Tuning a minibinder against a nuclear transport factor 2 family protein

A tyrosine sits next to last in the target's chain, where its broad ring and hydroxyl offer a binder both a packing surface and a hydrogen-bonding partner. It marks one edge of a site built from helices, strands and loops. The target is a nuclear transport factor 2 family protein from Flavobacteriales, possibly one domain of it, and the binder is a helical miniprotein of 77 residues. Every structure and every change in binding described here is computed, and none is measured.

Target sequence: MNKLKNILILSALIFLFSCSENKIKRYEQNLETLKLLVDDINNYYESSDSSALDISQYFTSDFTFYSFTAGSPKGVPVSLTEYQDGILSQLKKNGFTIEIGHSIYLPGIDKNTYEIDGSVRVYSKATVSRENTVELSAYRTVNFKNGKISGIWEWADYGGAINQIYE

Starting binder: GGAFAFLLMLFQAFLRAPKNDKKKRKAILEAIVKVMEDNGGTKEQIEKIEKAAELAEKNPKEALKMAKEVFEEIRAQ

The two are predicted to dock like this:
Amino acid sequence: MNKLKNILILSALIFLFSCSENKIKRYEQNLETLKLLVDDINNYYESSDSSALDISQYFTSDFTFYSFTAGSPKGVPVSLTEYQDGILSQLKKNGFTIEIGHSIYLPGIDKNTYEIDGSVRVYSKATVSRENTVELSAYRTVNFKNGKISGIWEWADYGGAINQIYE
Amino acid sequence: GGAFAFLLMLFQAFLRAPKNDKKKRKAILEAIVKVMEDNGGTKEQIEKIEKAAELAEKNPKEALKMAKEVFEEIRAQ
């Protein structure tokens, strides 16, 4: 009787340890996906090629980007098409060069369980250029579903950066 | 049209430009108009934005409200 009880207790402990490793592994895989996206965005702006940007492989079909501009306390919701074509491509068409540089990535934590939830928190510095060059700091929360990005919430001083970039 | 967030960012940058910097204000306004045209903005809508830009020095809060309404119209098209 005591041997069976000890086996059941040990099995439960092994199961709990394996669940924690799975959460860490999922975060690491999600982070790698996010880093590939950043590389593709940087390569897009470095290229003199007029090829269209296509980042759709990294995102879920229900993806939403939220831009937190002044006067929009819940963020401005943006579809993938608008994020890609209405922001990223429009910036390049308007003569901007962007390089996403130094970034600090941290795992997100579920507010109720305090366990790693697979999301990524990002503190990022970008160099933005046109007539002038400006460094823009941004904070992002990045959520995932099934290994793809399902949401980005971004805080940055867009208006200040644009104002300093134009002569 | 799908450039609502970028247009809003540009208009807020316009509002923050120093009043005496006519070159910068003109350049940002020209960028706004170009993005509106690229996303199906009509001549009437562009005229409304130019009126909002003129109002901006007297009443920036109303100017932003006017601009946001126009950008929402373009987004819905």

The binder's first helix lies across the site, with F4 on the target's V76, F6 on Q90 and L91, M9 on Y158 and L10 on I162. Its second helix rests A27 and I28 on that tyrosine, the target's Y166, and its fourth helix reaches the target's E82. Each trial makes substitutions in the parent, meaning the best design so far, and is judged against it.

Trial 1 makes K68S and R75Q in the binder's fourth helix. K68 only grazes the target's S72, while R75 forms a salt bridge with the target's E82 and a hydrogen bond to the backbone of P77. With this pair, the binder is expected to bind far less tightly, and the parent stays. S68 has no lasting contact, and Q75 hydrogen-bonds to E82 but gives up the charge pairing and the bond to P77. Losing arginine's charge and reach is the likelier cause, though the two substitutions are not tested apart.

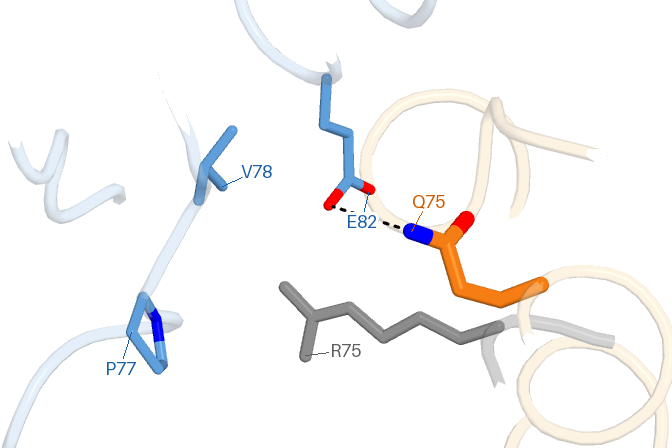
R75Q beside the target's P77, V78 and E82, with the old side chain in gray, the new one in orange and target residues in blue. These views use one predicted model apiece and draw its polar contacts as dashes; the text goes by what most predictions agree on, which may be fewer bonds.

Trial 2 makes A13Y and K23M. In the first helix, A13 nestles against the target's G159 and I162, and its backbone hydrogen-bonds to N163. In the second, K23 brushes the target's E167. Introduced into this binder, the pair is a large predicted setback, and it is dropped. No reliable complex emerges, so there are no new contacts to read. An alanine against a glycine implies a very close approach, which plausibly leaves no room for a tyrosine ring, but K23M may contribute.

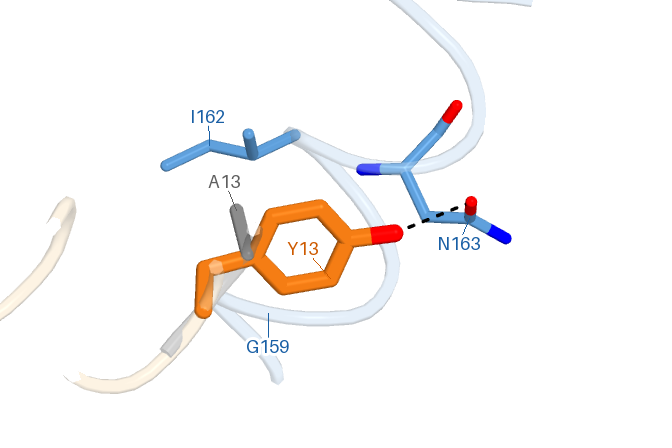
A13Y with the target's G159, I162 and N163.

Trial 3 makes F6Y and K24Y. F6 lies on the target's Q90 and L91. K24, in the second helix, runs along the target's N163, Y166 and E167 and hydrogen-bonds to the N163 backbone. Were the binder to take on both, the predicted result would be a large loss of binding, so the parent is kept. The binder docks differently, with Y6 on the target's I24 and I116, and Y24 on its L106 and R121. An added hydroxyl near leucine or a ring in place of a flexible lysine could each have upset the original fit.

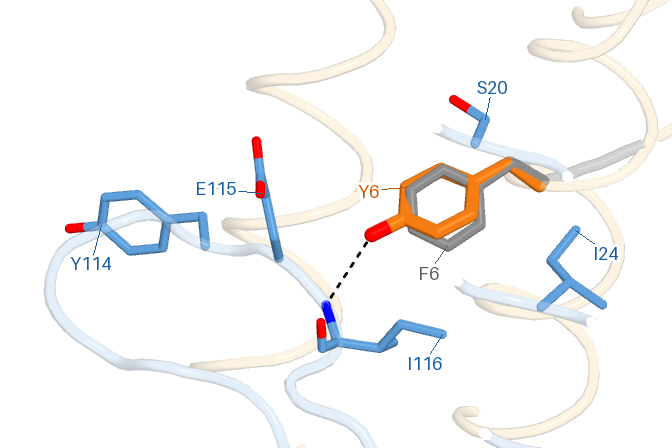
F6Y with the target's S20, I24, Y114, E115 and I116, the old binder laid onto the new pose.

Trial 4 makes F4Y and N39I. F4 rests on the target's V76 and hydrogen-bonds to E82 through its backbone, while N39, in the second helix, skims the target's Q90. The model says the pair strengthens the interface, and this design becomes the parent. Y4 and I39 touch just what their predecessors did. The gains lie elsewhere: the binder's A17 backbone bonds to the target's N163, I28 meets I162, and D38 bonds to Q90. The helices may settle a little differently, but the contacts do not show which substitution is responsible.

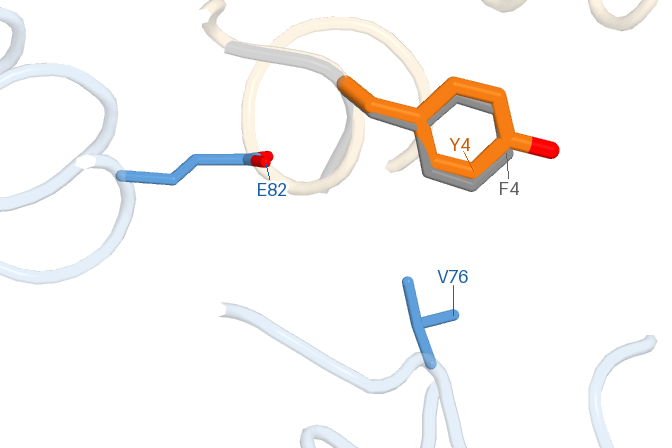
F4Y with the target's V76 and E82.

Trial 5 makes M9W in the middle of the first helix, where methionine leans on the target's Y158. The takeaway for M9W is that predicted binding improves, and it joins F4Y and N39I in the parent. W9 keeps Y158, reaches the target's I87 and hydrogen-bonds to S67, although the recently gained contacts of the binder's A17 and I28 fade. Tryptophan probably suits this spot because its wide ring spans the nonpolar side chains while its ring NH can serve the serine.

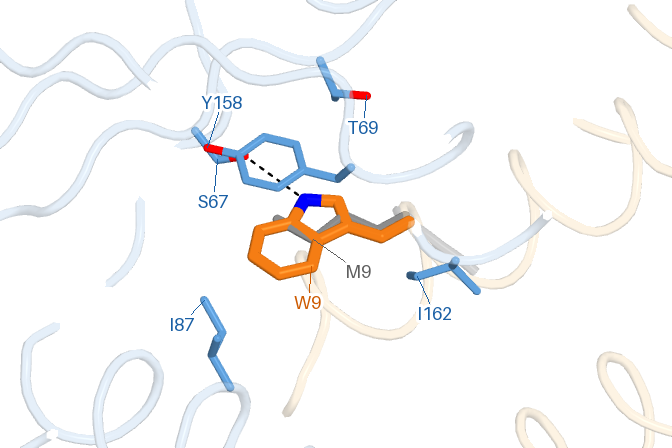
M9W with the target's S67, T69, I87, Y158 and I162.

Trial 6 makes G2K and A31Q. G2, in the binder's opening loop, lightly touches the target's E82 and G86, and A31, in the second helix, does the same with N94 and Y166. With these substitutions, the binder is expected to bind about as tightly, and the parent stands. K2 lies against E82, and Q31 hydrogen-bonds to the target's N94, R130 and Y166. Polar groups at the rim can already bond to water, so exchanging water for glutamine may bring little net gain.

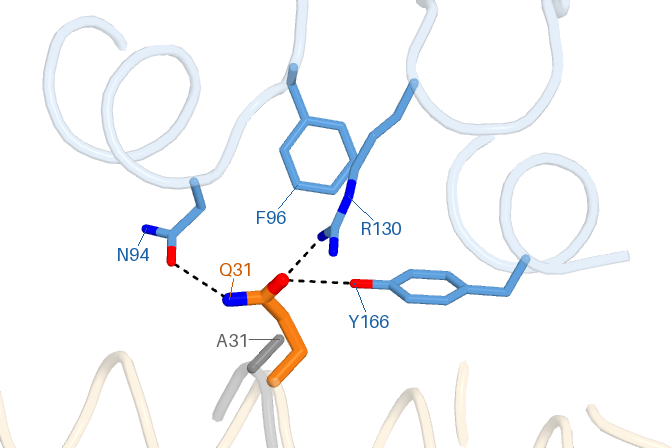
A31Q with the target's N94, F96, R130 and Y166.

Trial 7 pairs G2K with A5I. G2 has only its glancing contacts, while A5, early in the first helix, sits on the target's I87 and bonds to E82 through its backbone. Introduced into this binder, the pair is a predicted setback and is not kept. K2 hardly engages the target. I5 presses on the target's F65, S67, V76, V78 and I87, but the backbone bond to E82 goes, as does the bond from the binder's W9 to S67. The branched side chain may be wedging the helix out of position.

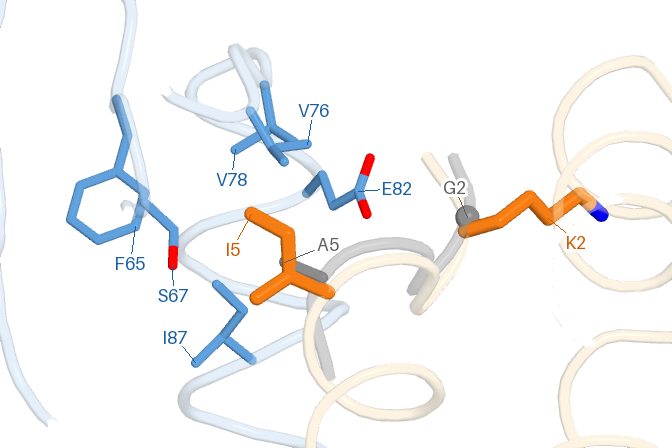
A5I and G2K with the target's F65, S67, V76, V78, E82 and I87.

Trial 8 makes G2K alone, replacing the glycine that skims the target's E82 and G86. Were the binder to take it on, the prediction is essentially no change in binding, so the parent remains. K2 rests against E82 without forming a salt bridge. Since the lysine is harmless by itself, A5I is the probable cause of the previous loss.

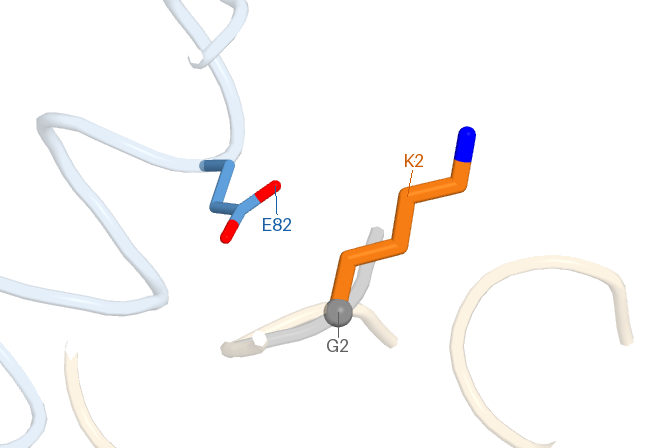
G2K with the target's E82.

Trial 9 makes A3V in the opening loop, where alanine lies against the target's G86. The model says A3V weakens the interface, and it is set aside. V3 touches both G86 and Q90, while the binder's F6 loses a contact with the target's I87. That contact also vanishes in neutral trial 6, so it cannot be the whole explanation. More likely, the target's helix comes too close at this glycine to take a branched neighbor comfortably.

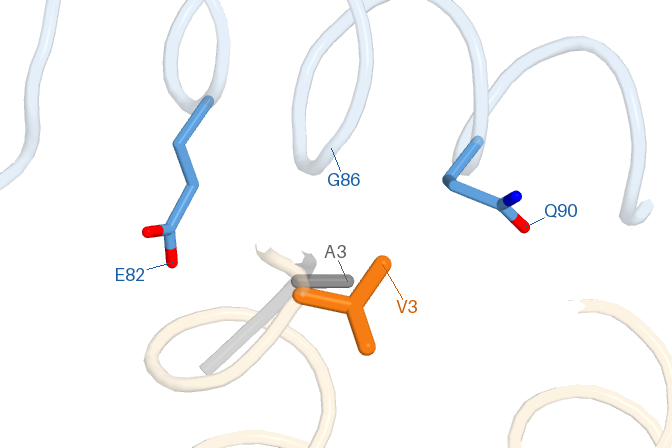
A3V with the target's E82, G86 and Q90.

Trial 10 makes N20T in the loop after the first helix, where asparagine has no lasting contact with the target. The takeaway is that predicted binding holds steady, and the parent is unchanged. T20 also stays clear of the target, so swapping these small polar residues probably matters little.

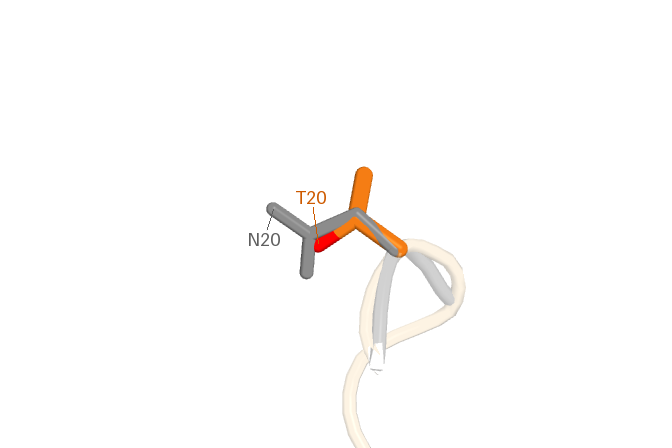
N20T, with no target residue near enough to draw.

Trial 11 makes F14L, at a first-helix position that does not engage the target. With F14L, the binder is expected to bind about as tightly, and the substitution is not adopted. L14 makes no lasting target contact either, and presumably preserves enough nonpolar bulk to support the fold.

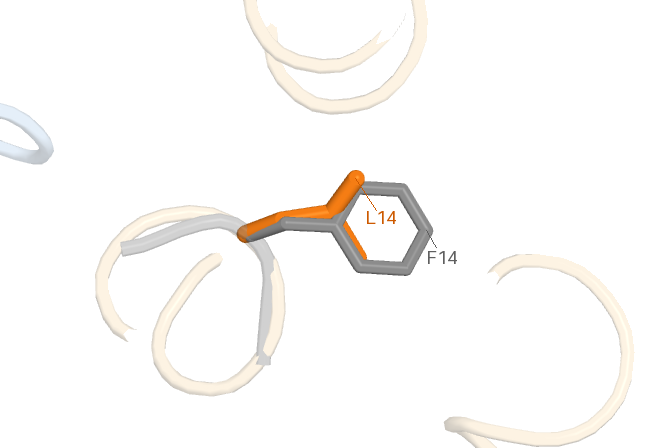
F14L, with no target residue within drawing range.

Trial 12 makes A3H and A13T. A3 sits on the target's G86, and A13 on G159, I162 and N163. Introduced together, they are a large predicted setback, and the parent stays. The model finds no dependable placement for the binder. Both substitutions enlarge an alanine facing a target glycine, so crowding would agree with trials 2 and 9, though the blame cannot be divided.

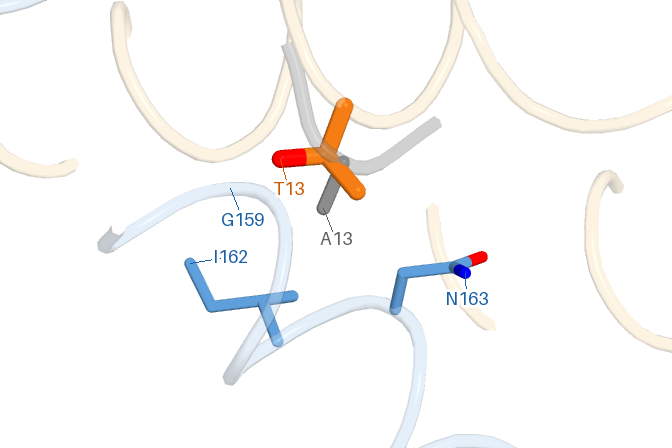
A13T with the target's G159, I162 and N163.

Trial 13 makes A31Q and I39Q in the second helix. A31 grazes the target's N94 and Y166, and I39 grazes Q90. Were the binder to take on both, predicted binding would hardly change, so neither is kept. Q31 again bonds to the target's N94, R130 and Y166. Q39 remains marginal, and the binder's D38 loses its bond to Q90. Gains and losses could be cancelling, but isoleucine does not look essential at position 39.

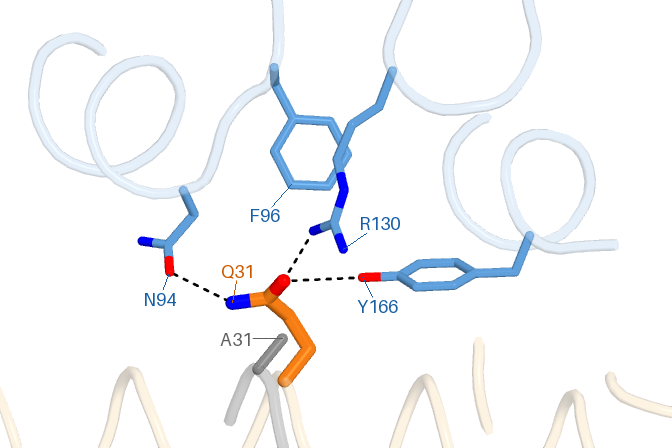
A31Q with the target's N94, F96, R130 and Y166.

Trial 14 makes G2K and V33I. G2 brushes the target's E82 and G86, while V33, in the second helix, has no regular target partner. The model says the pair leaves the interface about as strong, and the parent carries on. K2 again lies on E82 and I33 stays out of the interface, which fits a tolerant edge position and a conservative swap away from the site.

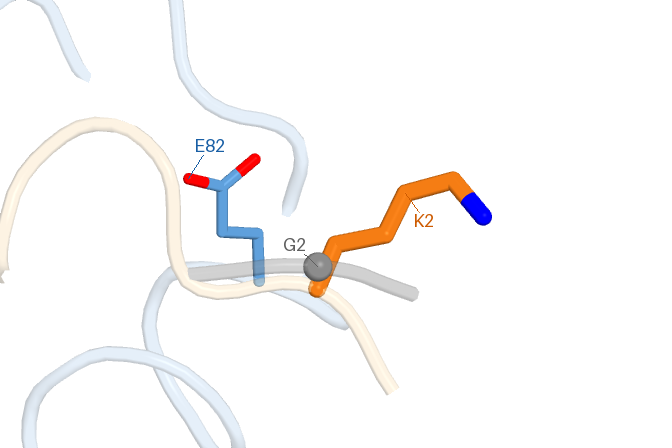
G2K with the target's E82.

Trial 15 makes A17S just past the first helix, where alanine only just reaches the target's N163. The takeaway is that predicted binding stays level, and A17S is left out. S17 hydrogen-bonds to N163, but as with Q31, the new bond may merely replace one to water.

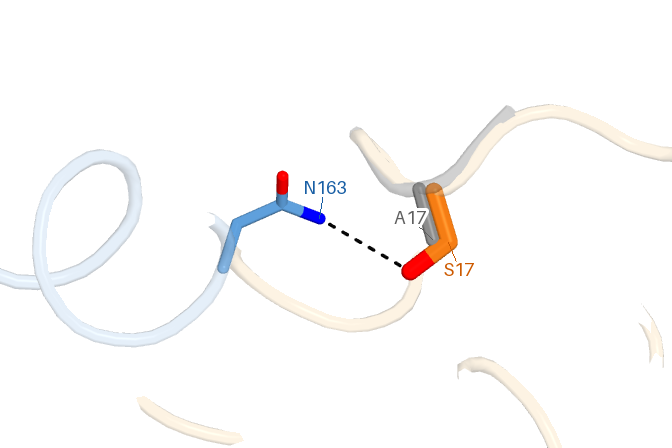
A17S with the target's N163.

Trial 16 makes G2P, replacing the glycine beside the target's E82 and G86. With G2P, the binder is expected to bind far less tightly, and the parent is retained. P2 turns up against the target's I104 and Y123, outside the original site, and the binder's K24 loses touch with E167. Because lysine is tolerated here, the trouble is probably proline's rigid backbone and missing NH rather than the mere presence of a side chain.

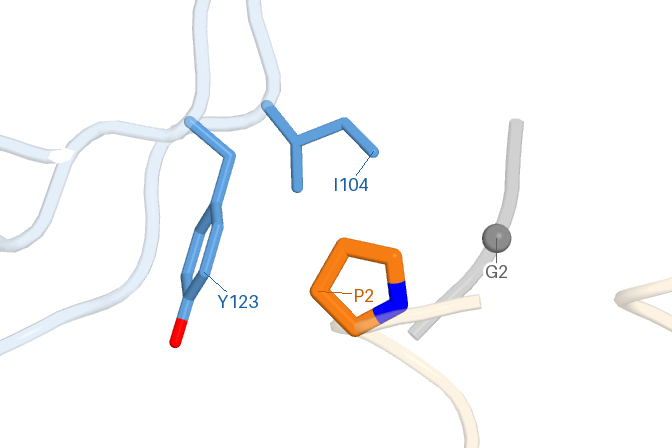
G2P with the target's I104 and Y123, the old binder laid onto the new pose.

The best design overall is the one from trial 5, carrying F4Y, M9W and N39I. It is predicted to bind far better than the starting binder, with a confidently modelled interface.

Final binder: GGAYAFLLWLFQAFLRAPKNDKKKRKAILEAIVKVMEDIGGTKEQIEKIEKAAELAEKNPKEALKMAKEVFEEIRAQ

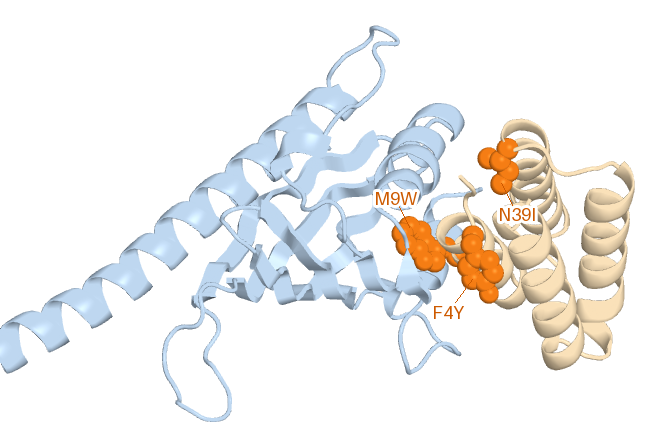
The whole final complex, with the target in pale blue, the binder in pale orange and the side chains that differ from the start as orange spheres.

The predictions favor a first helix that alternates large and small side chains to match this target. The clearest gain is tryptophan at binder position 9, spanning the target's I87 and Y158 and bonding to S67. Around it, the best design has an aromatic ring at 4 on the target's V76, phenylalanine at 6 on I87, Q90 and L91, and leucine at 10 on I162. Alanine is favored at binder positions 3, 5 and 13, where the fit appears tight, although the evidence at 13 comes only from paired substitutions.

Around that core, the best design keeps R16 paired with the target's D157, R75 with E82 and D38 with K93, while K24, A27 and I28 cover the target's Y166. Paired trials argue for leaving the binder's F6, K24 and R75 alone. Extra hydrogen bonds from positions 17 and 31 bring no predicted gain, nor do mild changes away from the interface. Above all, the predictions advise against proline at position 2 and against added bulk where a binder alanine already lies close to the target.